# A nanobody against a DUF982 protein from Phyllobacterium

The target is a DUF982 domain-containing protein from Phyllobacterium, possibly a single domain of it. Its site is largely helical, with adjoining loops. The binder is a 122-residue nanobody, and both chains are numbered sequentially, without antibody conventions.

Target sequence: MVSSVFQSVTLENSQIGRVETVSSIDEAAAFLLGGWPKKKSPLHLEARVACYEAQSGLVSIEAARSIFIEAAIEANIYIQQENLHELRVAGSK

Starting binder: QVQLVESGGGLVQAGGSLRLSCAASGSTSSINAMGWYRQAPGKQRELVAVIASLDITLYADSVEGRSTISSDNAKNTVYLQLSSLKPEDTAVYYCNARVYNRATYGNREDYWGQGTQVTVSS

Folding the sequences together gives this model.
């Protein structure tokens, strides 16, 4: 079982049509470059900047995760696997 | 407190170039990154380019290869050079400064200029 730096985020990789999980800032940064839809939406660059800022210690890992999720929702690639986990643990979020 | 003043916008023919300038004043030593956003009529404001600590630059795909963000730290000024301009680049361009509060880690204050209009005719 892989431990994560942040609670995992489940996404569709638009380049290969597969579901992937991201559990770290480095994985999120890589996914923004290689897994994102070709047509970039306004929050895509914001998420790339947020990941850079977290890697540099300027923002928290959780703040960058939040912006990454918002960008993924905007791009329609976000998968709410967290809801199944949250339901088992009394539905946080 | 930071104040930002943009300049350099105007009307330009498609294929032309412009250099936008953003002069910062006030508490400029607290600025960690500066960038440019743009907003076309009826569209969401979007981040175009950022220059961060150590001269790290990032660009939106729509302008990558046609733009350069740079800084002159002695003048507290950031520039956005736009070339090969297209009618789709028509927008109000806003300078942005990002100030991070280290005491509350992850809290970002954003400062904005008034905007400068760029109009690209076909």
């Amino acid at each position: 079982m892989v431990s994560s730096v942040f609670q995992s985020v489940t996404l569709e990789n638009s380049q290969i049509g597969r579901v992937e999980t991201v559990s770290s800032i480095d994985e999120a940064a890589a996914f923004l470059l290689g897994g994102w839809p070709k047509k970039k939406s306004p929050l895509h660059l914001e998420a790339r900047v947020a990941c850079y800022e977290a890697q540099s210690g300027l923002v928290s890992i959780e703040a960058a995760r939040s912006i990454f999720i918002e960008a993924a929702i905007e791009a329609n690639i976000y998968i709410q696997q967290e809801n199944l986990h949250e339901l088992r643990v009394a539905g946080s979020k | 407190q930071v104040q930002l003043v943009e300049s350099g916008g105007g009307l330009v023919q498609a294929g032309g170039s412009l250099r936008l300038s953003c002069a910062a004043s006030g508490s400029t030593s607290s600025i960690n990154a500066m960038g440019w956003y743009r907003q076309a009529p009826g569209k969401q404001r979007e981040l175009v380019a950022v220059i961060a600590s150590l001269d790290i630059t990032l660009y939106a795909d729509s302008v990558e290869g046609r733009s350069t963000i740079s800084s002159d730290n002695a003048k507290n000024t950031v520039y956005l050079q736009l070339s090969s301009l297209k009618p789709e680049d028509t927008a109000v361009y806003y300078c942005n400064a990002r100030v991070y509060n280290r005491a509350t880690y992850g809290n970002r204050e954003d400062y904005w200029g008034q905007g400068t209009q760029v109009t690209v005719s076909s």

One helical stretch of the target presents nonpolar Leu45, Val49 and Tyr52 among charged Glu46, Arg48 and Glu53. A loop from Gly57 to Ser60 follows, then another helical stretch bearing Ala63, Ser66, Ile67 and Glu70. The starting binder meets the site with its framework, CDR2 and CDR3.

All structures and binding outcomes here are computed, and none has been measured. Each step alters the running best, initially the starting binder.

Step 1. The binder with Leu58Phe and Tyr105Arg is predicted to outbind the running best. In CDR2, Leu58 lies against the target's Arg48, whereas Phe58 rests on Val49 and Tyr52, a nonpolar surface well suited to an aromatic ring. In CDR3, Tyr105 covers the target's Gly57, Val59 and Ser60, while Arg105 only grazes Ser60. The ring is the more plausible source of the gain, though neither change is tested alone. Both are carried forward.

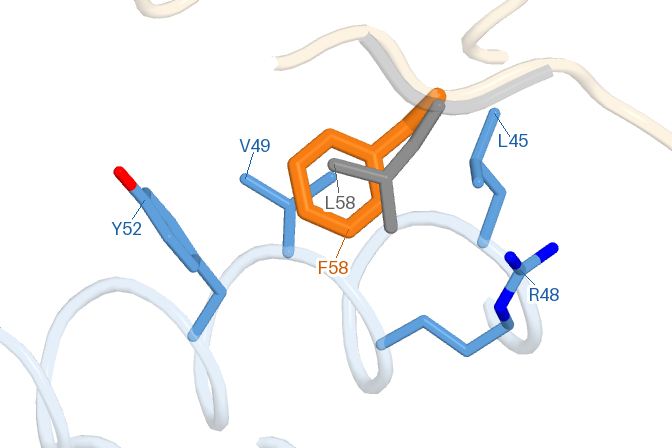
Leu58Phe, with the old side chain gray, the new one orange, and target residues Leu45, Arg48, Val49 and Tyr52 blue. Only one of the repeated predictions is pictured each time, with dashes for its possible hydrogen bonds; the discussion ignores those that don't recur across predictions.

Step 2. With Ile56Leu and Phe58Leu, the binder is a much weaker predicted hit than the running best. Either side chain at CDR2 position 56 contacts the target's Tyr52. The restored Leu58, however, keeps Val49 and loses Tyr52, and the binder's Ala52 also loses its contact with that tyrosine. Thinner packing around the target's ring may explain the decline. Both changes are dropped.

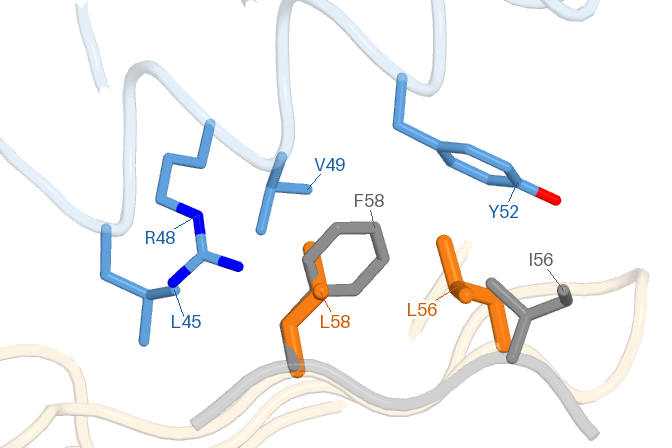
Phe58Leu and Ile56Leu beside target residues Leu45, Arg48, Val49 and Tyr52.

Step 3. The Arg98Tyr, Gly106Trp and Arg108Tyr variant's computed binding falls far short of the running best. No reliable pose emerges for these CDR3 changes, and none is kept. In the running best, Arg98 forms salt bridges with the target's Glu46 and Glu53, which Arg108 brushes, while Gly106 skims the Leu58–Ser60 loop. Neutral tyrosines cannot replace that charge pairing, a possible cause, although the bulky tryptophan may also contribute.

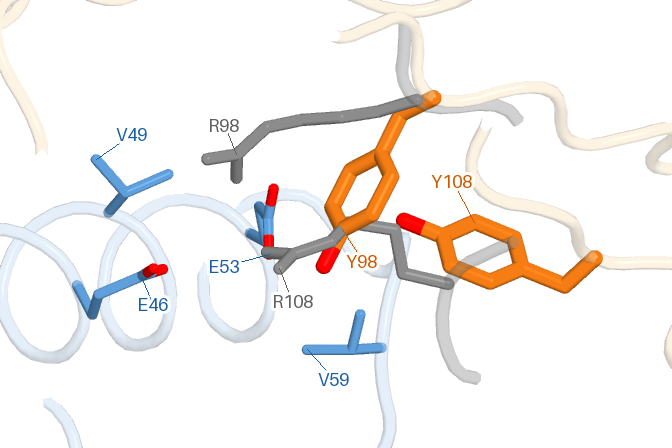
Arg98Tyr and Arg108Tyr, with the variant laid onto the earlier pose, beside target residues Glu46, Val49, Glu53 and Val59.

Step 4. The complex bearing Val50Lys, Tyr59Trp and Gly106Arg is expected to be far looser than with the running best. The variant has no dependable placement and is set aside. The binder's Val50, in CDR2, normally sits against the target's Val49, where lysine would bring a charge into a nonpolar contact. That is only one suspect, since Tyr59 in CDR2 and Gly106, both at the fringe of the interface, also grow larger.

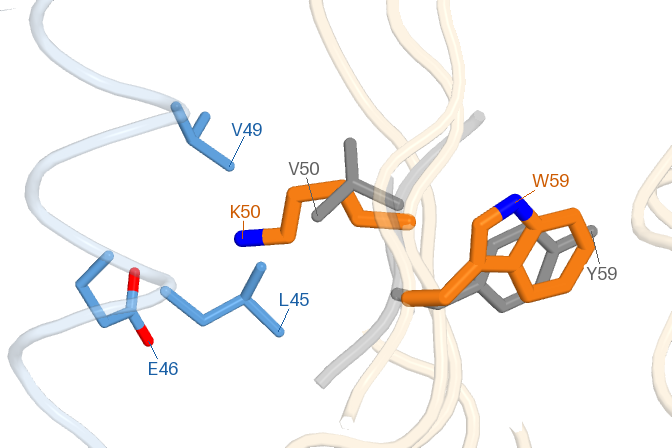
Val50Lys and Tyr59Trp near target residues Leu45, Glu46 and Val49.

Step 5. Given Phe58Ile and Gly106His, predicted binding drops sharply. The pose is too uncertain for new contacts to be read. Isoleucine is nonpolar, but it branches close to the backbone and lacks the flat face that Phe58 lays on the target's Val49 and Tyr52. Histidine, meanwhile, replaces a flexible glycine beside the target's loop. Either could be responsible, and neither is retained.

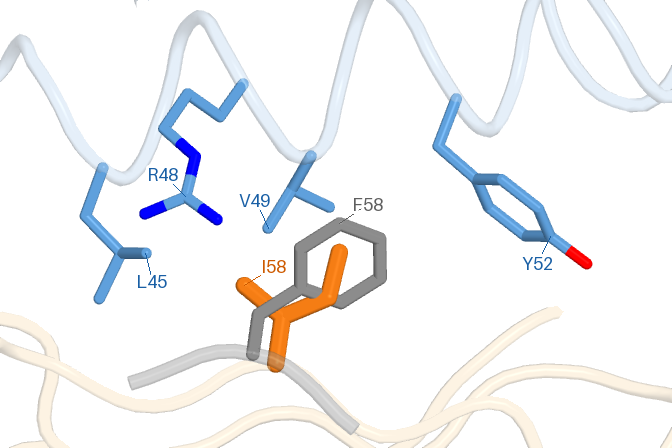
Phe58Ile beside target residues Leu45, Arg48, Val49 and Tyr52.

Step 6. For variant Ala52Gly, Tyr59Arg and Asn107Lys, predicted target affinity is lower than for the running best. Glycine removes the CDR2 methyl group that touches the target's Tyr52, and that contact disappears. Arg59, like the tyrosine it replaces, only brushes the target's Leu45 and Arg48. In CDR3, Lys107 gives up a faint contact with the target's Ala63 and finds no lasting partner. Lost packing without compensation is a reasonable reading, and the running best stands.

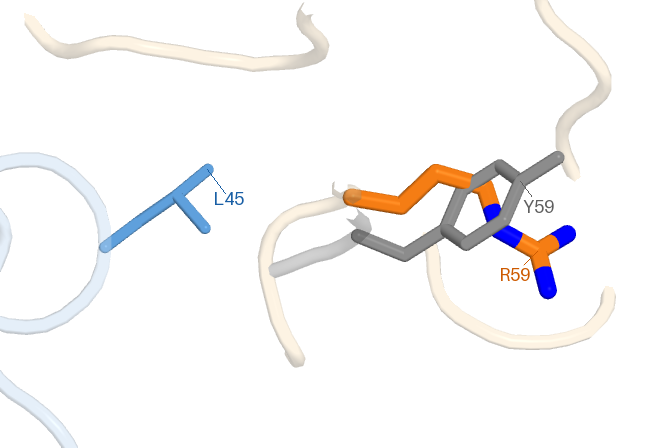
Tyr59Arg near the target's Leu45.

Step 7. The binder with Tyr59Phe and Gly106Val is predicted to roughly match the running best. Without the hydroxyl, Phe59 still grazes the target's Leu45 and Arg48. Val106 makes no persistent contact, where glycine only skimmed the target's loop. Neither the hydroxyl nor the glycine therefore seems essential, but the pair offers no advantage and is not adopted.

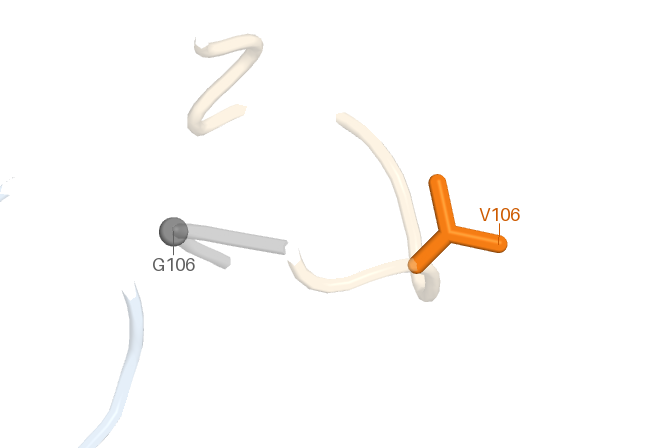
Gly106Val, with the old binder laid onto the new pose and no target residue close enough to draw.

Step 8. With Asn32Asp and Ile56Met, the binder is a stronger predicted hit than the running best. In CDR1, Asn32 has no regular partner, while Asp32 lightly touches the target's Leu58. Met56 keeps the contact with the target's Tyr52, and the binder's Ser53 regains a backbone hydrogen bond to that residue, one also present at the start. Flexible, unbranched methionine may let CDR2 settle more closely, but the two contributions cannot be separated. Both changes join the running best.

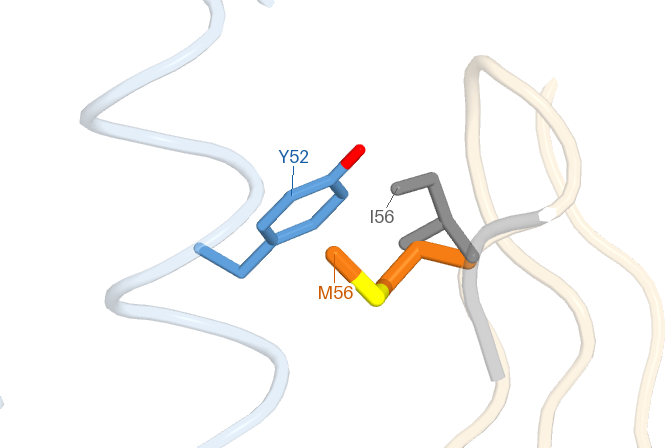
Ile56Met beside the target's Tyr52.

Step 9. The Ala33Glu and Tyr100Ile variant's modelled binding underperforms the running best by a wide margin. In CDR1, Ala33 scarcely reaches the target's Glu53, whereas Glu33 presses a like charge against it. In CDR3, Ile100 retains the tyrosine's packing with the target's Leu58 and Val59 but loses both its hydrogen bond and its packing with Glu53. The binder's Arg108 gains a salt bridge to Glu53, apparently too little to offset the repulsion and lost contacts. The pair is discarded.

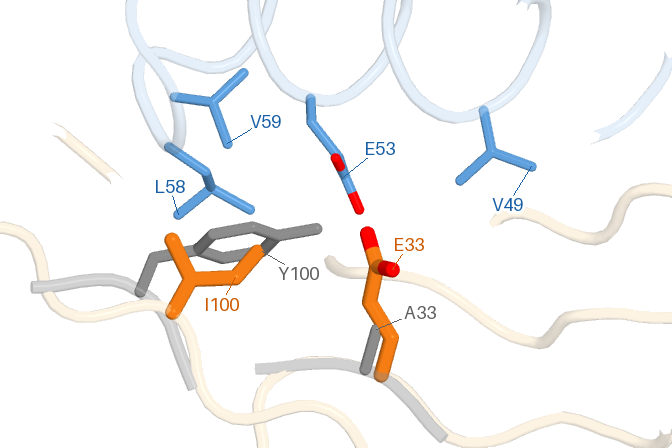
Tyr100Ile and Ala33Glu among target residues Val49, Glu53, Leu58 and Val59.

Step 10. The complex bearing Leu54Arg, Tyr59Phe and Arg98Pro is expected to be much looser than with the running best. No credible pose is found, and the changes are not kept. Leu54, in CDR2, has only marginal contact with the target's Tyr52, and Tyr59Phe was tolerated in step 7. Arg98Pro is a natural suspect because it removes the salt bridges to the target's Glu46 and Glu53 and constrains the backbone at the base of CDR3.

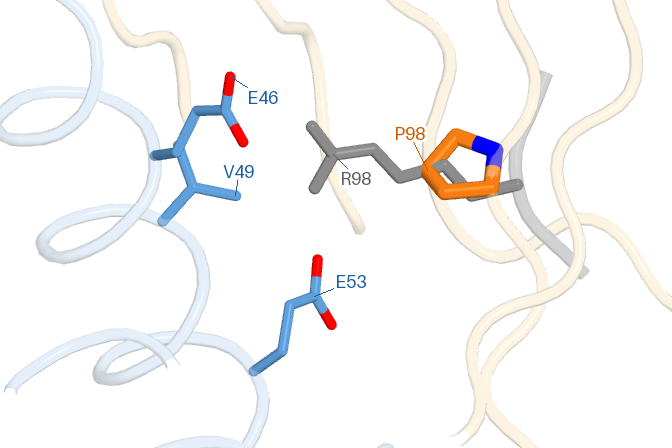
Arg98Pro beside target residues Glu46, Val49 and Glu53.

Step 11. Given Asp32Glu, Phe58Ile and Tyr59Phe, computed binding falls steeply. The variant cannot be placed with confidence and is left behind. The binder's Asp32 and Tyr59 are peripheral, whereas Phe58 now spans the target's Arg48, Val49 and Tyr52. Isoleucine at 58 accompanies the same outcome as in step 5, with different companion changes, which points toward the lost ring without proving it.

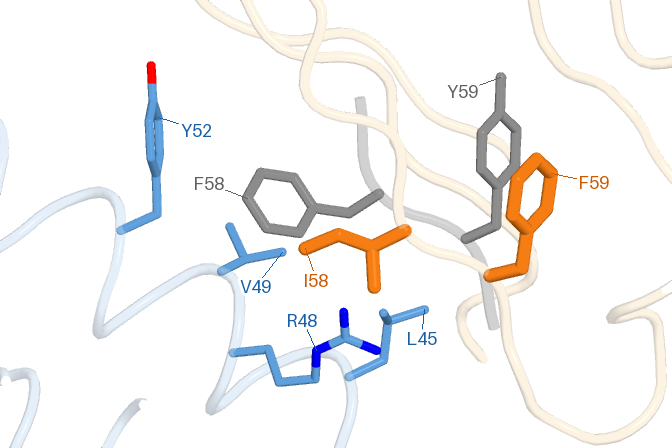
Phe58Ile and Tyr59Phe near target residues Leu45, Arg48, Val49 and Tyr52.

Step 12. For variant Ala33Arg, Ala52Ser and Tyr59Val, predicted affinity is lower than for the running best. Arg33 reaches far beyond alanine, forming salt bridges with the target's Glu46 and Glu53 and lying against Val49. Yet polar Ser52 only grazes the target's Tyr52, the binder's Ser53 loses its backbone hydrogen bond there, and Phe58 loses its packing with the target's Arg48. Val59 in the binder remains marginal. The new charge pairs seem not to repay the weakened CDR2 contacts, and nothing is carried forward.

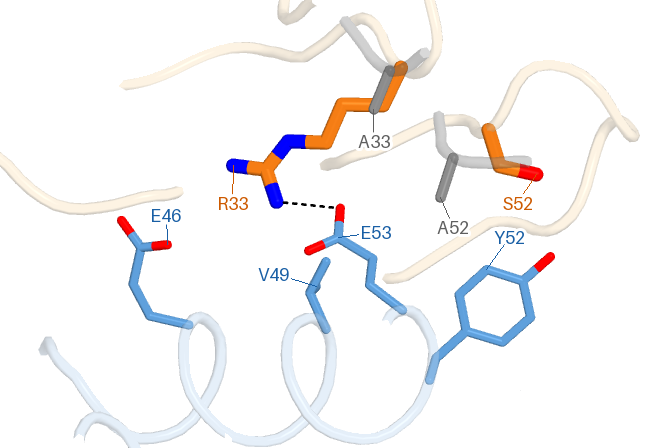
Ala33Arg and Ala52Ser beside target residues Glu46, Val49, Tyr52 and Glu53.

Step 13. The binder with Tyr59His, Arg102Asn and Arg108Leu is predicted to underperform the running best severely. It yields no trustworthy pose and is dropped. All three original residues make only glancing contacts: Tyr59 with the target's Leu45 and Arg48, and the CDR3 residues Arg102 and Arg108 with its Leu58 and Glu46, respectively. These contacts do not explain so large a loss.

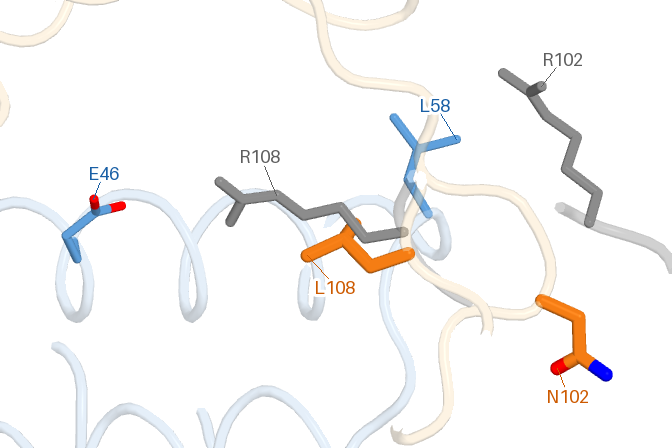
Arg108Leu and Arg102Asn, with the variant laid onto the earlier pose, near target residues Glu46 and Leu58.

Step 14. With Leu54Arg, Tyr59Asn and Arg102Gly, the binder is a far weaker predicted hit than the running best. Arg54 and Gly102 forfeit light contacts with the target's Tyr52 and Leu58, respectively, while Asn59 stays at the margin. The binder's Phe58 gains packing with the target's Leu45, but Ser53 loses its backbone hydrogen bond to Tyr52. Such modest shifts account poorly for the size of the decline. The running best is unchanged.

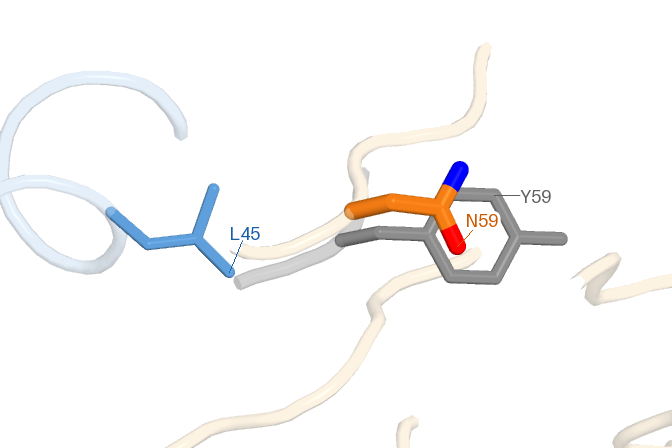
Tyr59Asn near the target's Leu45.

Step 15. The Asp55Gly, Asn107Arg and Arg108Pro variant's predicted binding outperforms the running best. Where Asn107 has no stable partner, Arg107 hydrogen-bonds to the target's Ser66, lies along Ile67 and forms a salt bridge with Glu70. Arginine's long aliphatic stem and charged tip suit this mixed surface. Gly55, in CDR2, and Pro108 make no sustained contact but may reshape their loops. Elsewhere, the binder's Asp32 settles onto the target's Leu58, Ser53 gains a backbone hydrogen bond to Glu53, and Phe58 reaches Leu45, although Val50 leaves Val49. All three changes are kept, and the credit is shared.

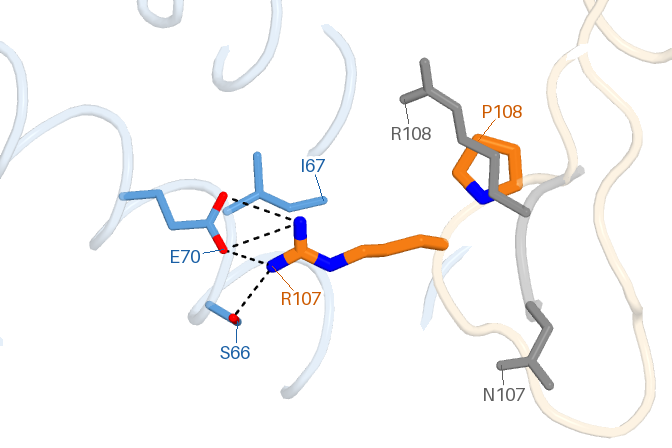
Asn107Arg and Arg108Pro, with the old binder laid onto the new pose, beside target residues Ser66, Ile67 and Glu70.

Step 16. The complex bearing Arg105Pro, Gly106Ala and Arg107Glu is expected to be far looser than with the running best. By now Arg105 lies along the target's Leu58, Val59 and Ser60, with backbone hydrogen bonds to Ser60. Proline, which has no amide hydrogen to donate, keeps only the packing with Ser60. Ala106 remains peripheral, and Glu107, matching the charge of the target's Glu70, loses all of the arginine's contacts. The binder's Val50 regains the target's Val49, but Ser53 loses a hydrogen bond to its Ser56. The weakened CDR3 grip probably dominates, and the changes are dropped.

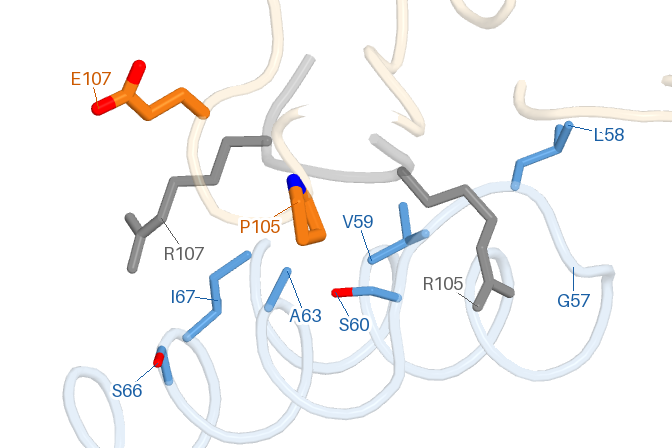
Arg105Pro and Arg107Glu beside the target's Gly57–Ser60 loop, Ala63, Ser66 and Ile67.

The best design overall comes from step 15 and combines Asn32Asp, Asp55Gly, Ile56Met, Leu58Phe, Tyr105Arg, Asn107Arg and Arg108Pro. Its interface is modelled with confidence, and it is predicted to bind far better than the starting binder.

Final binder: QVQLVESGGGLVQAGGSLRLSCAASGSTSSIDAMGWYRQAPGKQRELVAVIASLGMTFYADSVEGRSTISSDNAKNTVYLQLSSLKPEDTAVYYCNARVYNRATRGRPEDYWGQGTQVTVSS

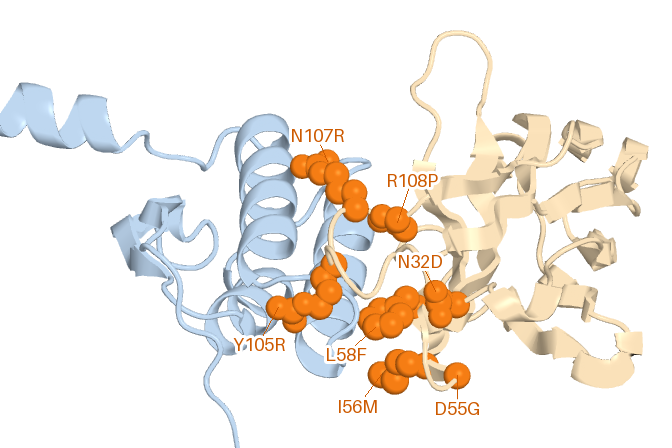
The whole final complex, with the target pale blue, the binder pale orange, and side chains that differ from the start as orange spheres.

For this target, the predictions favor close nonpolar packing by CDR2: an aromatic ring at binder position 58 across the target's Leu45, Arg48, Val49 and Tyr52, with small Ala52 and flexible Met56 also against Tyr52. Beside them, the binder's Ser53 hydrogen-bonds to the target's Tyr52, Glu53 and Ser56. In CDR3 they favor Arg98 opposite the target's Glu46, Tyr100 over Glu53, Leu58 and Val59, Arg105 with its backbone free to bond to Ser60, and Arg107 reaching Ser66, Ile67 and Glu70. The unchanged framework adds support, with Tyr37 and Leu47 at the target's Glu46, Gln44 on Pro42 and Asp61 paired with Lys40.

The predictions disfavor acidic side chains facing the target's Glu53 or Glu70, aliphatic replacements for the binder's Phe58, loss of Arg98, proline at 105, and changes that loosen CDR2 from the target's Tyr52, even when new salt bridges come with them. Because every step combines changes, these preferences remain inferences about individual positions.